# Editing a minibinder against a Thalassomonas helix-turn-helix regulator

The starting design was a 73-residue helical minibinder that laid its first two helices against a helix-turn-helix transcriptional regulator from Thalassomonas.

Target: MDGRMLLNSKNLKKLRKIKGLSQEKLAQECKDHRIQLSIASIKRAETGKQVLYRTAAALASYYQVSIDEICSQPG

Starting binder: QSQIEILYNPISSVYLYFAENGLITREVIQITDQAEEIMAQADESGDSEEEQQLEQQLKKLLKKMKKLRKQHQ

Folding the sequences together gives this model.
């Protein structure tokens, strides 16, 4: 296990668009909720790059969904 | 691009060690945030000289992560 996972970038973009947020605003919203999530991590998650489990957990926490709901297919 | 990911892989593996042991400290967060920033810059880079600089930065971060892990073992 390498501490990284692939998230569903389409689902993440949809969740962000539903809230009407830019990637920069999402990072600020996470900071306001005391969720550690950088804009670099958001950008990578939404462009189909592998991200740390911490990034997946942060996104799931902010969007109030399970990691399974934003996880890509098992590879 | 692929060299950058080869260097990033062990950083994420050491991060997993800290996560599994409940040792996600401010220092671990700062190092992994810096690594993610480097990866984001590499994703948009088309210049081999810049990519070599980013590789060296990742190597430094990997050394820091391994040193931190050794201190906690």
């Amino acid at each position: 296990m390498d501490g990284r996972m692939l998230l569903n970038s389409k689902n993440l973009k949809k969740l962000r668009k539903i809230k009407g947020l830019s990637q920069e605003k999402l990072a600020q919203e996470c900071k306001d909720h005391r969720i550690q999530l950088s804009i670099a991590s958001i950008k990578r998650a939404e462009t189909g790059k592998q991200v740390l489990y911490r990034t997946a957990a942060a996104l799931a926490s902010y969007y109030q969904v399970s990691i399974d709901e934003i996880c890509s297919q098992p590879g | 691009q692929s060299q950058i990911e080869i260097l990033y892989n062990p950083i994420s593996s050491v991060y997993l060690y800290f996560a599994e042991n409940g040792l996600i400290t401010r220092e671990v967060i700062q190092i992994t945030d810096q690594a993610e920033e480097i990866m984001a810059q590499a994703d948009e880079s088309g210049d081999s000289e810049e990519e070599q600089q980013l590789e060296q930065q990742l190597k430094k971060l990997l050394k820091k992560m391994k040193k931190l892990r050794k201190q906690h073992q």

On helix 1, Y8, N9, S12 and L16 met the target's N-terminal loop, while Y15 rested against target L52 and R54. Helix 2 presented an acidic face: D33 paired with target R54, E36 and D43 with target R44, and E44 with target K43.

All structures here were modelled, and the binding outcomes were predicted from them rather than measured. Each step edited the baseline, meaning the best binder so far.

## 1. S12A, S13D and T32S

S12 hydrogen-bonded to the backbone of target D2, which S13 only grazed. T32 touched target L52 and hydrogen-bonded to target R54. Predicted affinity was lower, with no reliable pose. Losing the S12 hydroxyl, losing the T32 methyl or placing an acid near target D2 could each have contributed.

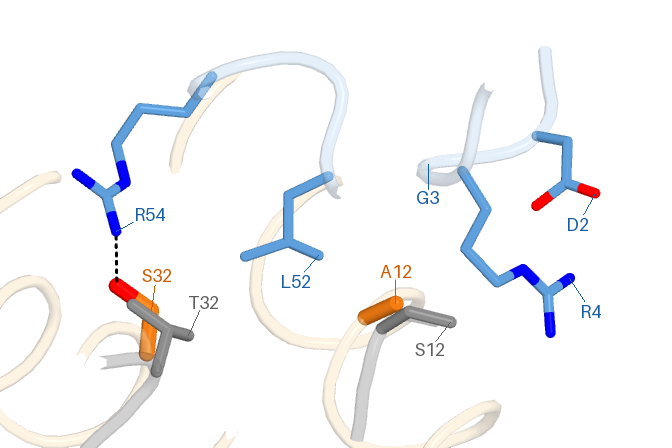
S12A and T32S near target D2, R4, L52 and R54, with old side chains gray, new ones orange and target residues blue. The close-ups each come from a single predicted structure, whose polar contacts are dashed; the text counts only contacts that most of the models share.

## 2. N9W, S12K and D33E

N9 and S12 both contacted target R4, and D33 formed a salt bridge with target R54. The variant was expected to be a weaker binder. Its placement was uncertain, though tryptophan and lysine may have crowded the target's N-terminal loop.

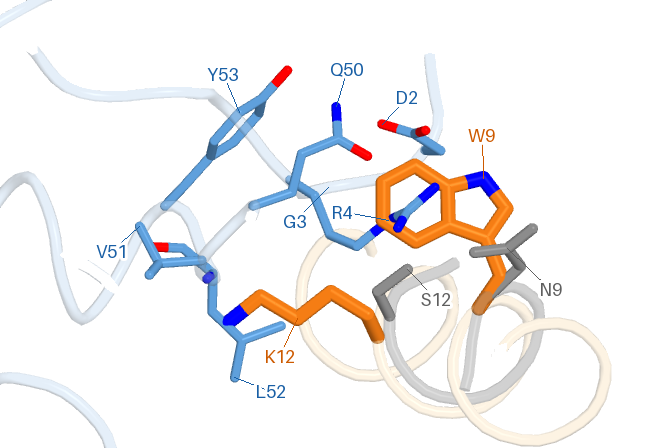
S12K and N9W, overlaid on the earlier pose, near target D2, G3, R4 and L52.

## 3. L16M, E36I and D43V

L16 lay against target M1, G3 and Y53, while both acids paired with target R44. These edits were predicted to destabilize the complex. No dependable pose emerged, but removing two charge partners of that arginine was a plausible cause.

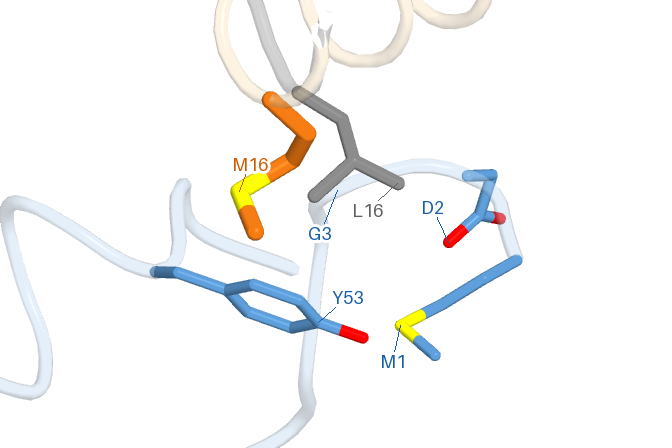
L16M, overlaid on the earlier pose, beside target M1, D2, G3 and Y53.

## 4. E37Y

E37, on helix 2, only brushed target A40. Tyrosine was inferior by the score and left the binding geometry unresolved. A rigid aromatic ring may have fitted poorly against the target helix.

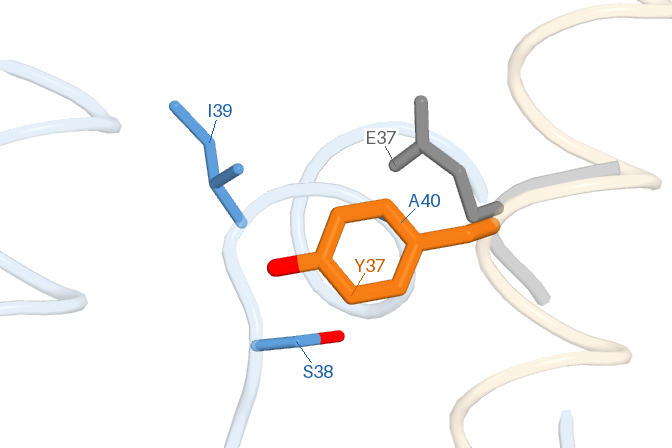
E37Y beside target S38, I39 and A40.

## 5. L16I, M39I and E44R

L16 touched the target's N-terminus and Y53, M39 leaned on target R44, and E44 paired with target K43. Predicted affinity fell, and the binder could not be placed reliably. The charge reversal probably repelled the lysine, although the two beta-branched isoleucines could also have suited their helices less well.

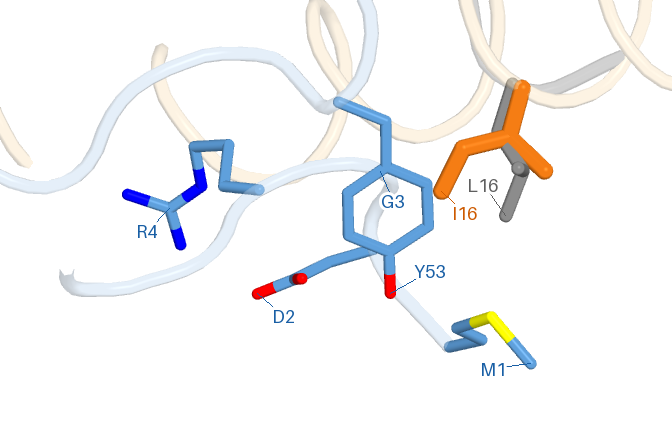
L16I, overlaid on the earlier pose, near target M1, G3 and Y53.

## 6. E36M

E36 formed a salt bridge with target R44. Methionine was predicted to destabilize the complex. Even without a trustworthy pose, this single edit suggested that the position needed a carboxylate more than a nonpolar chain of similar reach.

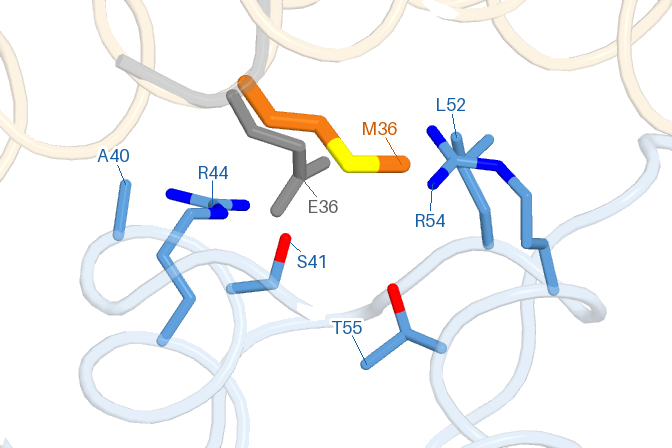
E36M, overlaid on the earlier pose, among target S41, R44, L52 and T55.

## 7. S12E, L16E and D33E

S12 and L16 lined the target's N-terminal loop, and D33 paired with target R54. The result was expected to be a weaker binder, with no clear pose. New acids near target D2 may have been repelled, and L16E also gave up a hydrophobic side chain.

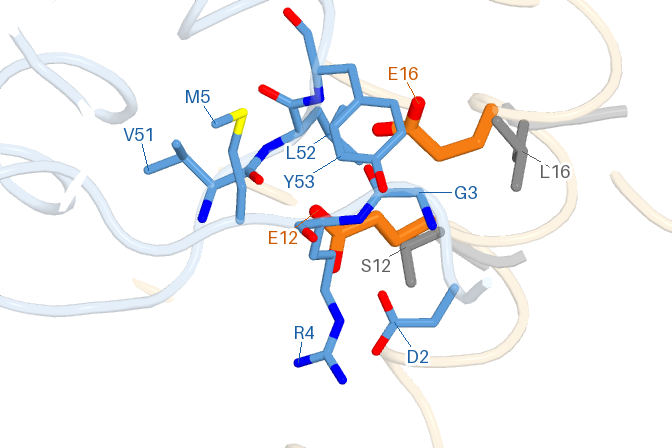
S12E and L16E, overlaid on the earlier pose, near target D2, G3, R4 and Y53.

## 8. E44D

E44 reached from helix 2 to target K43. Shortening it left predicted affinity about the same, and the edit was not kept. Aspartate preserved the salt bridge, so charge apparently mattered more than length here.

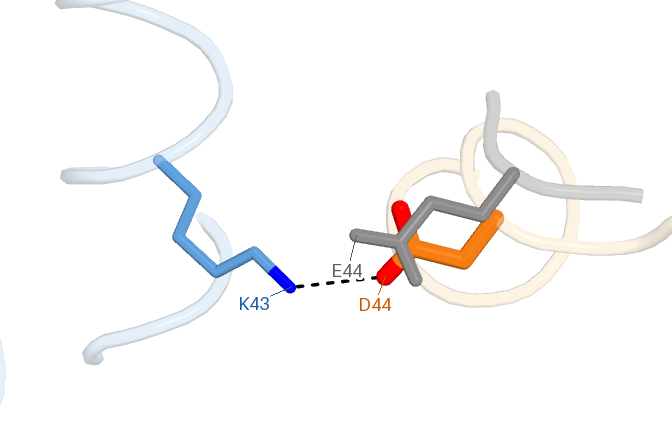
E44D beside target K43.

## 9. N9V

N9 hydrogen-bonded to target R4. Valine was about level by the score, so the starting design remained the baseline. V9 only skimmed target D2 and R4. Binder Y8 replaced Y15 against target L52, S12 gained contact with target G3, and E36 lost its salt bridge. These shifts may have roughly cancelled.

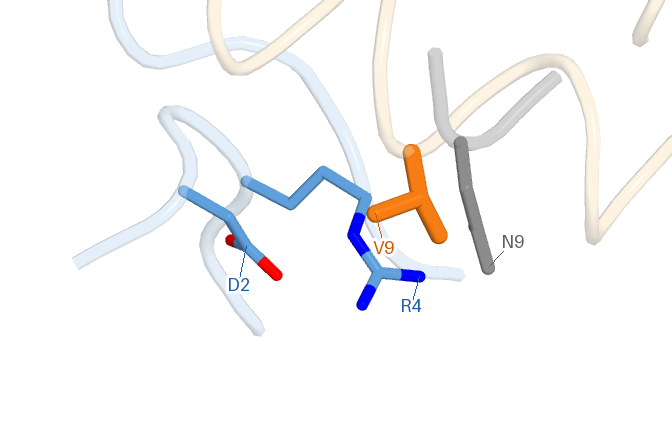
N9V near target D2 and R4.

## 10. S12Y

S12 sat against target R4 and hydrogen-bonded to the backbone of target D2. With tyrosine, predicted affinity was lower and the pose uncertain. Together with the earlier lysine and glutamate variants, this suggested little room at position 12.

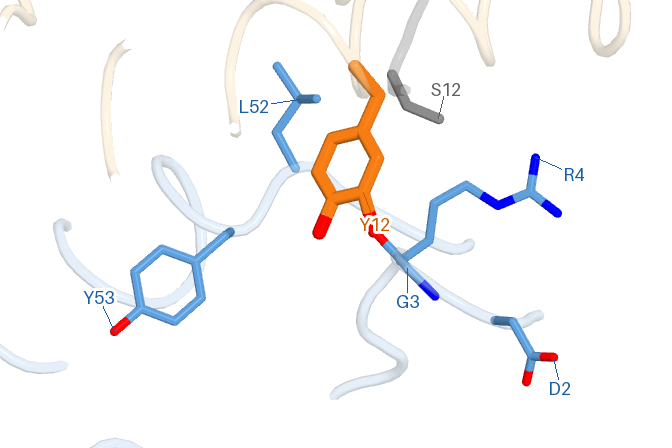
S12Y among target D2, G3, R4, L52 and Y53.

## 11. Y8F, S12G and E37M

Y8 rested on target R4, S12 contacted target D2 and R4, and E37 grazed target A40. The modelled interface improved greatly, and all three edits entered the baseline.

F8 touched both target R4 and L52, G12 lightly met the N-terminal loop, and M37 settled against target A40. Binder E36 traded its salt bridge for a hydrogen bond to the backbone of target L52. Y15 lost its contact with target L52 and its hydrogen bond to the backbone of target R54.

Glycine may have let the loop sit closer, while flexible methionine perhaps fitted where tyrosine had not. No edit was isolated, however, and alanine at position 12, also small, had been part of an inferior combination.

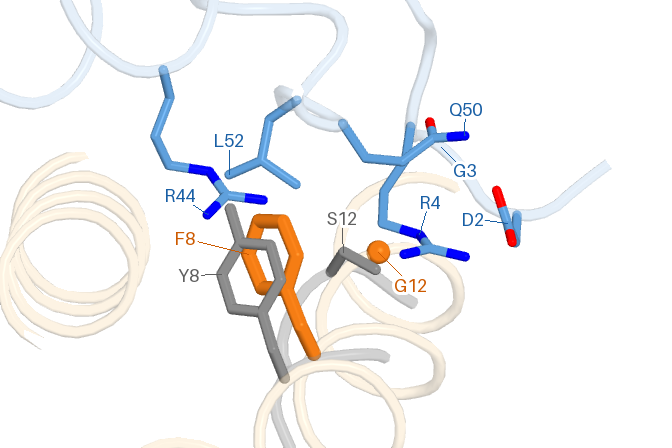
S12G and Y8F near target D2, G3, R4 and L52.

## 12. S13L

In the new baseline, S13 shared a backbone-to-backbone hydrogen bond with target D2. Leucine was predicted to stabilize the complex and was carried forward. It lay across target M1, D2 and G3, while binder N9 gained a hydrogen bond to the backbone of target G3. The larger nonpolar side chain probably gave the loop a better surface to rest on.

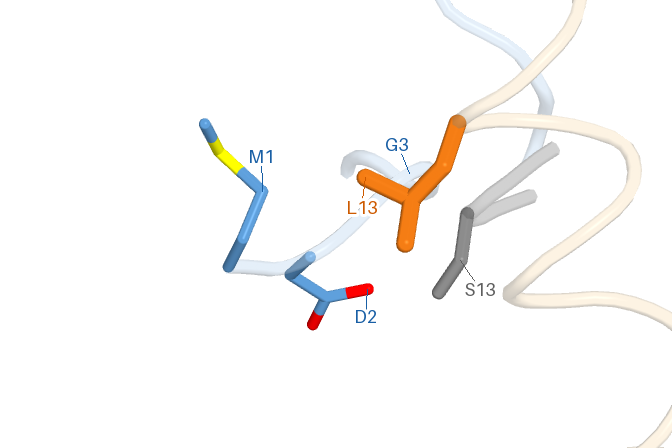
S13L beside target M1, D2 and G3.

## 13. A19R

A19, farther along helix 1, had no consistent target contact. Arginine was superior by the score and joined the baseline. It only brushed target Y53, but binder I29 and T32 gained packing against target R54, and D33 against target Q36. Some contacts disappeared, including a salt bridge from binder E5 to target R44. The benefit may have come from a small change in seating.

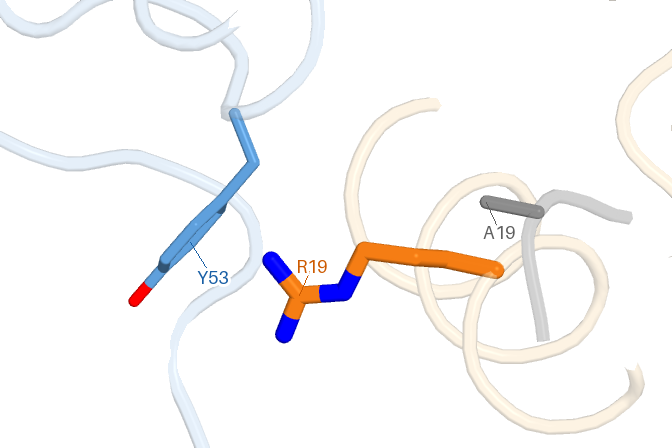
A19R near target Y53.

## 14. E51L

E51 sat on helix 3, away from the target. The modelled interface deteriorated, and the edit was dropped. Leucine made no lasting contact either, yet binder N9 lost its hydrogen bond to target R4, and Y15 and I29 lost packing. The contacts did not explain how this distant edit acted.

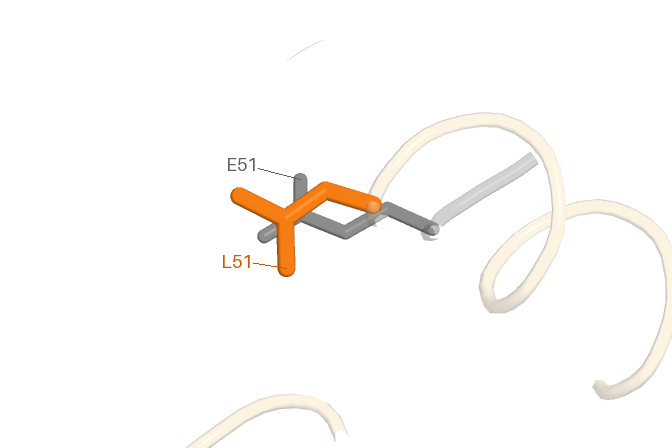
E51L, with no target residue close enough to be drawn.

## 15. Q30D

Q30, on helix 2, lightly touched target Q36. Predicted affinity was lower with aspartate, so the baseline stood. D30 no longer reached the target, and the other contacts shifted just as in step 14. The cost may have been indirect, perhaps reflecting aspartate's lower helix propensity.

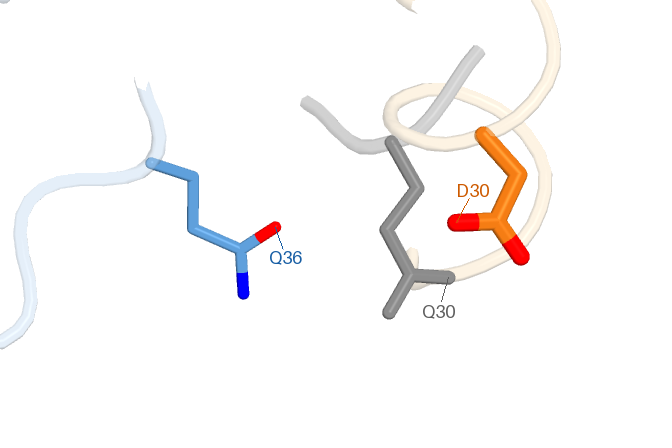
Q30D near target Q36.

## 16. Q30D, Q52K and L68I

Q30 grazed target Q36, whereas Q52 and L68 on helix 3 had no regular target partners. This variant was expected to be a much weaker binder. None of the new residues engaged the target, and binder I29 and T32 both lost packing against target R54. Since Q30D alone cost less, the helix 3 edits probably added harm, possibly through the binder's own fold.

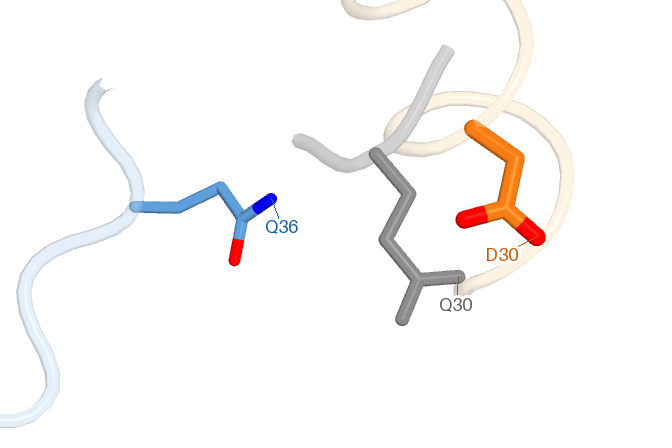
Q30D in the triple variant, near target Q36.

## 17. R19K

R19 made glancing contact with target Y53. Predicted affinity was essentially unchanged with lysine, and arginine stayed. K19 lay more fully against the ring, suggesting that either long, basic side chain could serve.

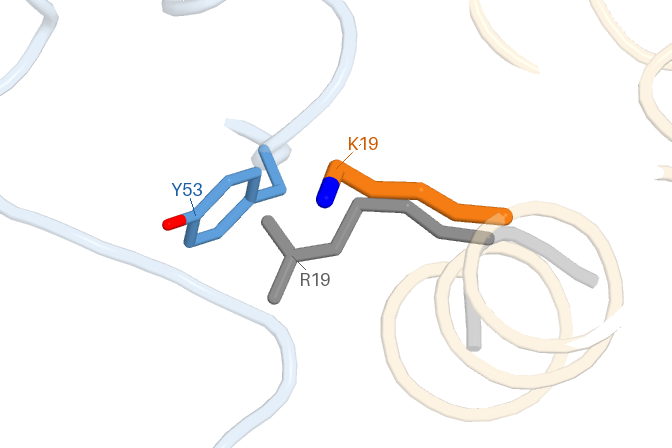
R19K beside target Y53.

## 18. L13F, E36D and A40S

L13 covered target M1 through G3, and binder A40 touched target A40 and R44. E36 again paired with target R44, and hydrogen-bonded to target T55 and the backbone of target L52. The modelled interface deteriorated sharply, and the edits were discarded.

F13 retained only target D2, D36 only target S41, and S40 only target A40. Aspartate was probably too short to sustain the glutamate's network, though the other edits may have shared the blame.

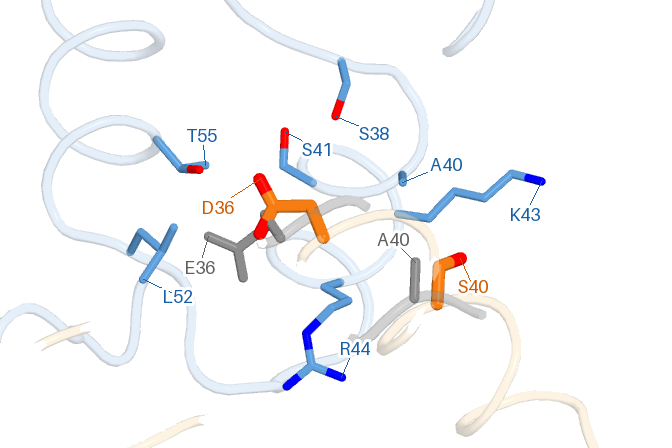
E36D and A40S near target A40, S41, R44, L52 and T55.

## The final design and what this target wants

The best design came from step 13 and carried Y8F, S12G, S13L, A19R and E37M. Its interface was confidently modelled, and its predicted affinity was far higher than the start's.

Final binder: QSQIEILFNPIGLVYLYFRENGLITREVIQITDQAEMIMAQADESGDSEEEQQLEQQLKKLLKKMKKLRKQHQ

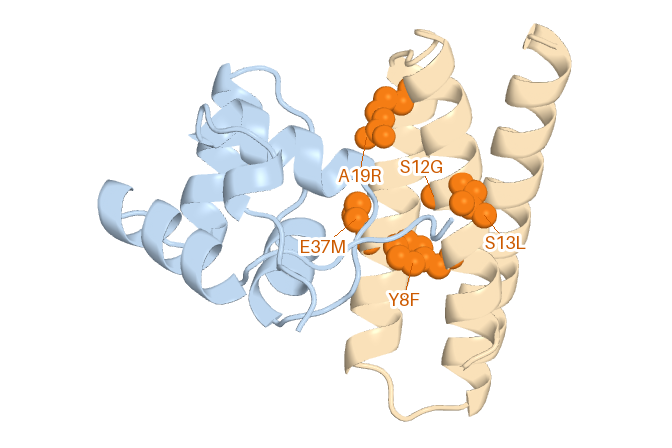
The final complex, with the target pale blue, the binder pale orange and side chains that differ from the start as orange spheres.

On helix 1, the predictions favored nonpolar surfaces: F8 against target R4 and L52, L13 against the N-terminus, and Y15 and L16 against target Y53. They also favored a long basic residue at 19 and, as part of a combined edit, glycine at 12.

On helix 2, they favored keeping acids opposite the target's basic residues: D33 for target R54, and E36 and D43 for target R44, with either acid serving at binder position 44. I29, T32, M37, M39 and A40 supplied the binder's surrounding packing.

The predictions argued against tyrosine at 12 or 37, methionine at 36 and aspartate at 30. Evidence from combined edits also cautioned against shortening E36 or adding acids near target D2. Even helix 3, away from the interface, was best left unchanged in the variants tried.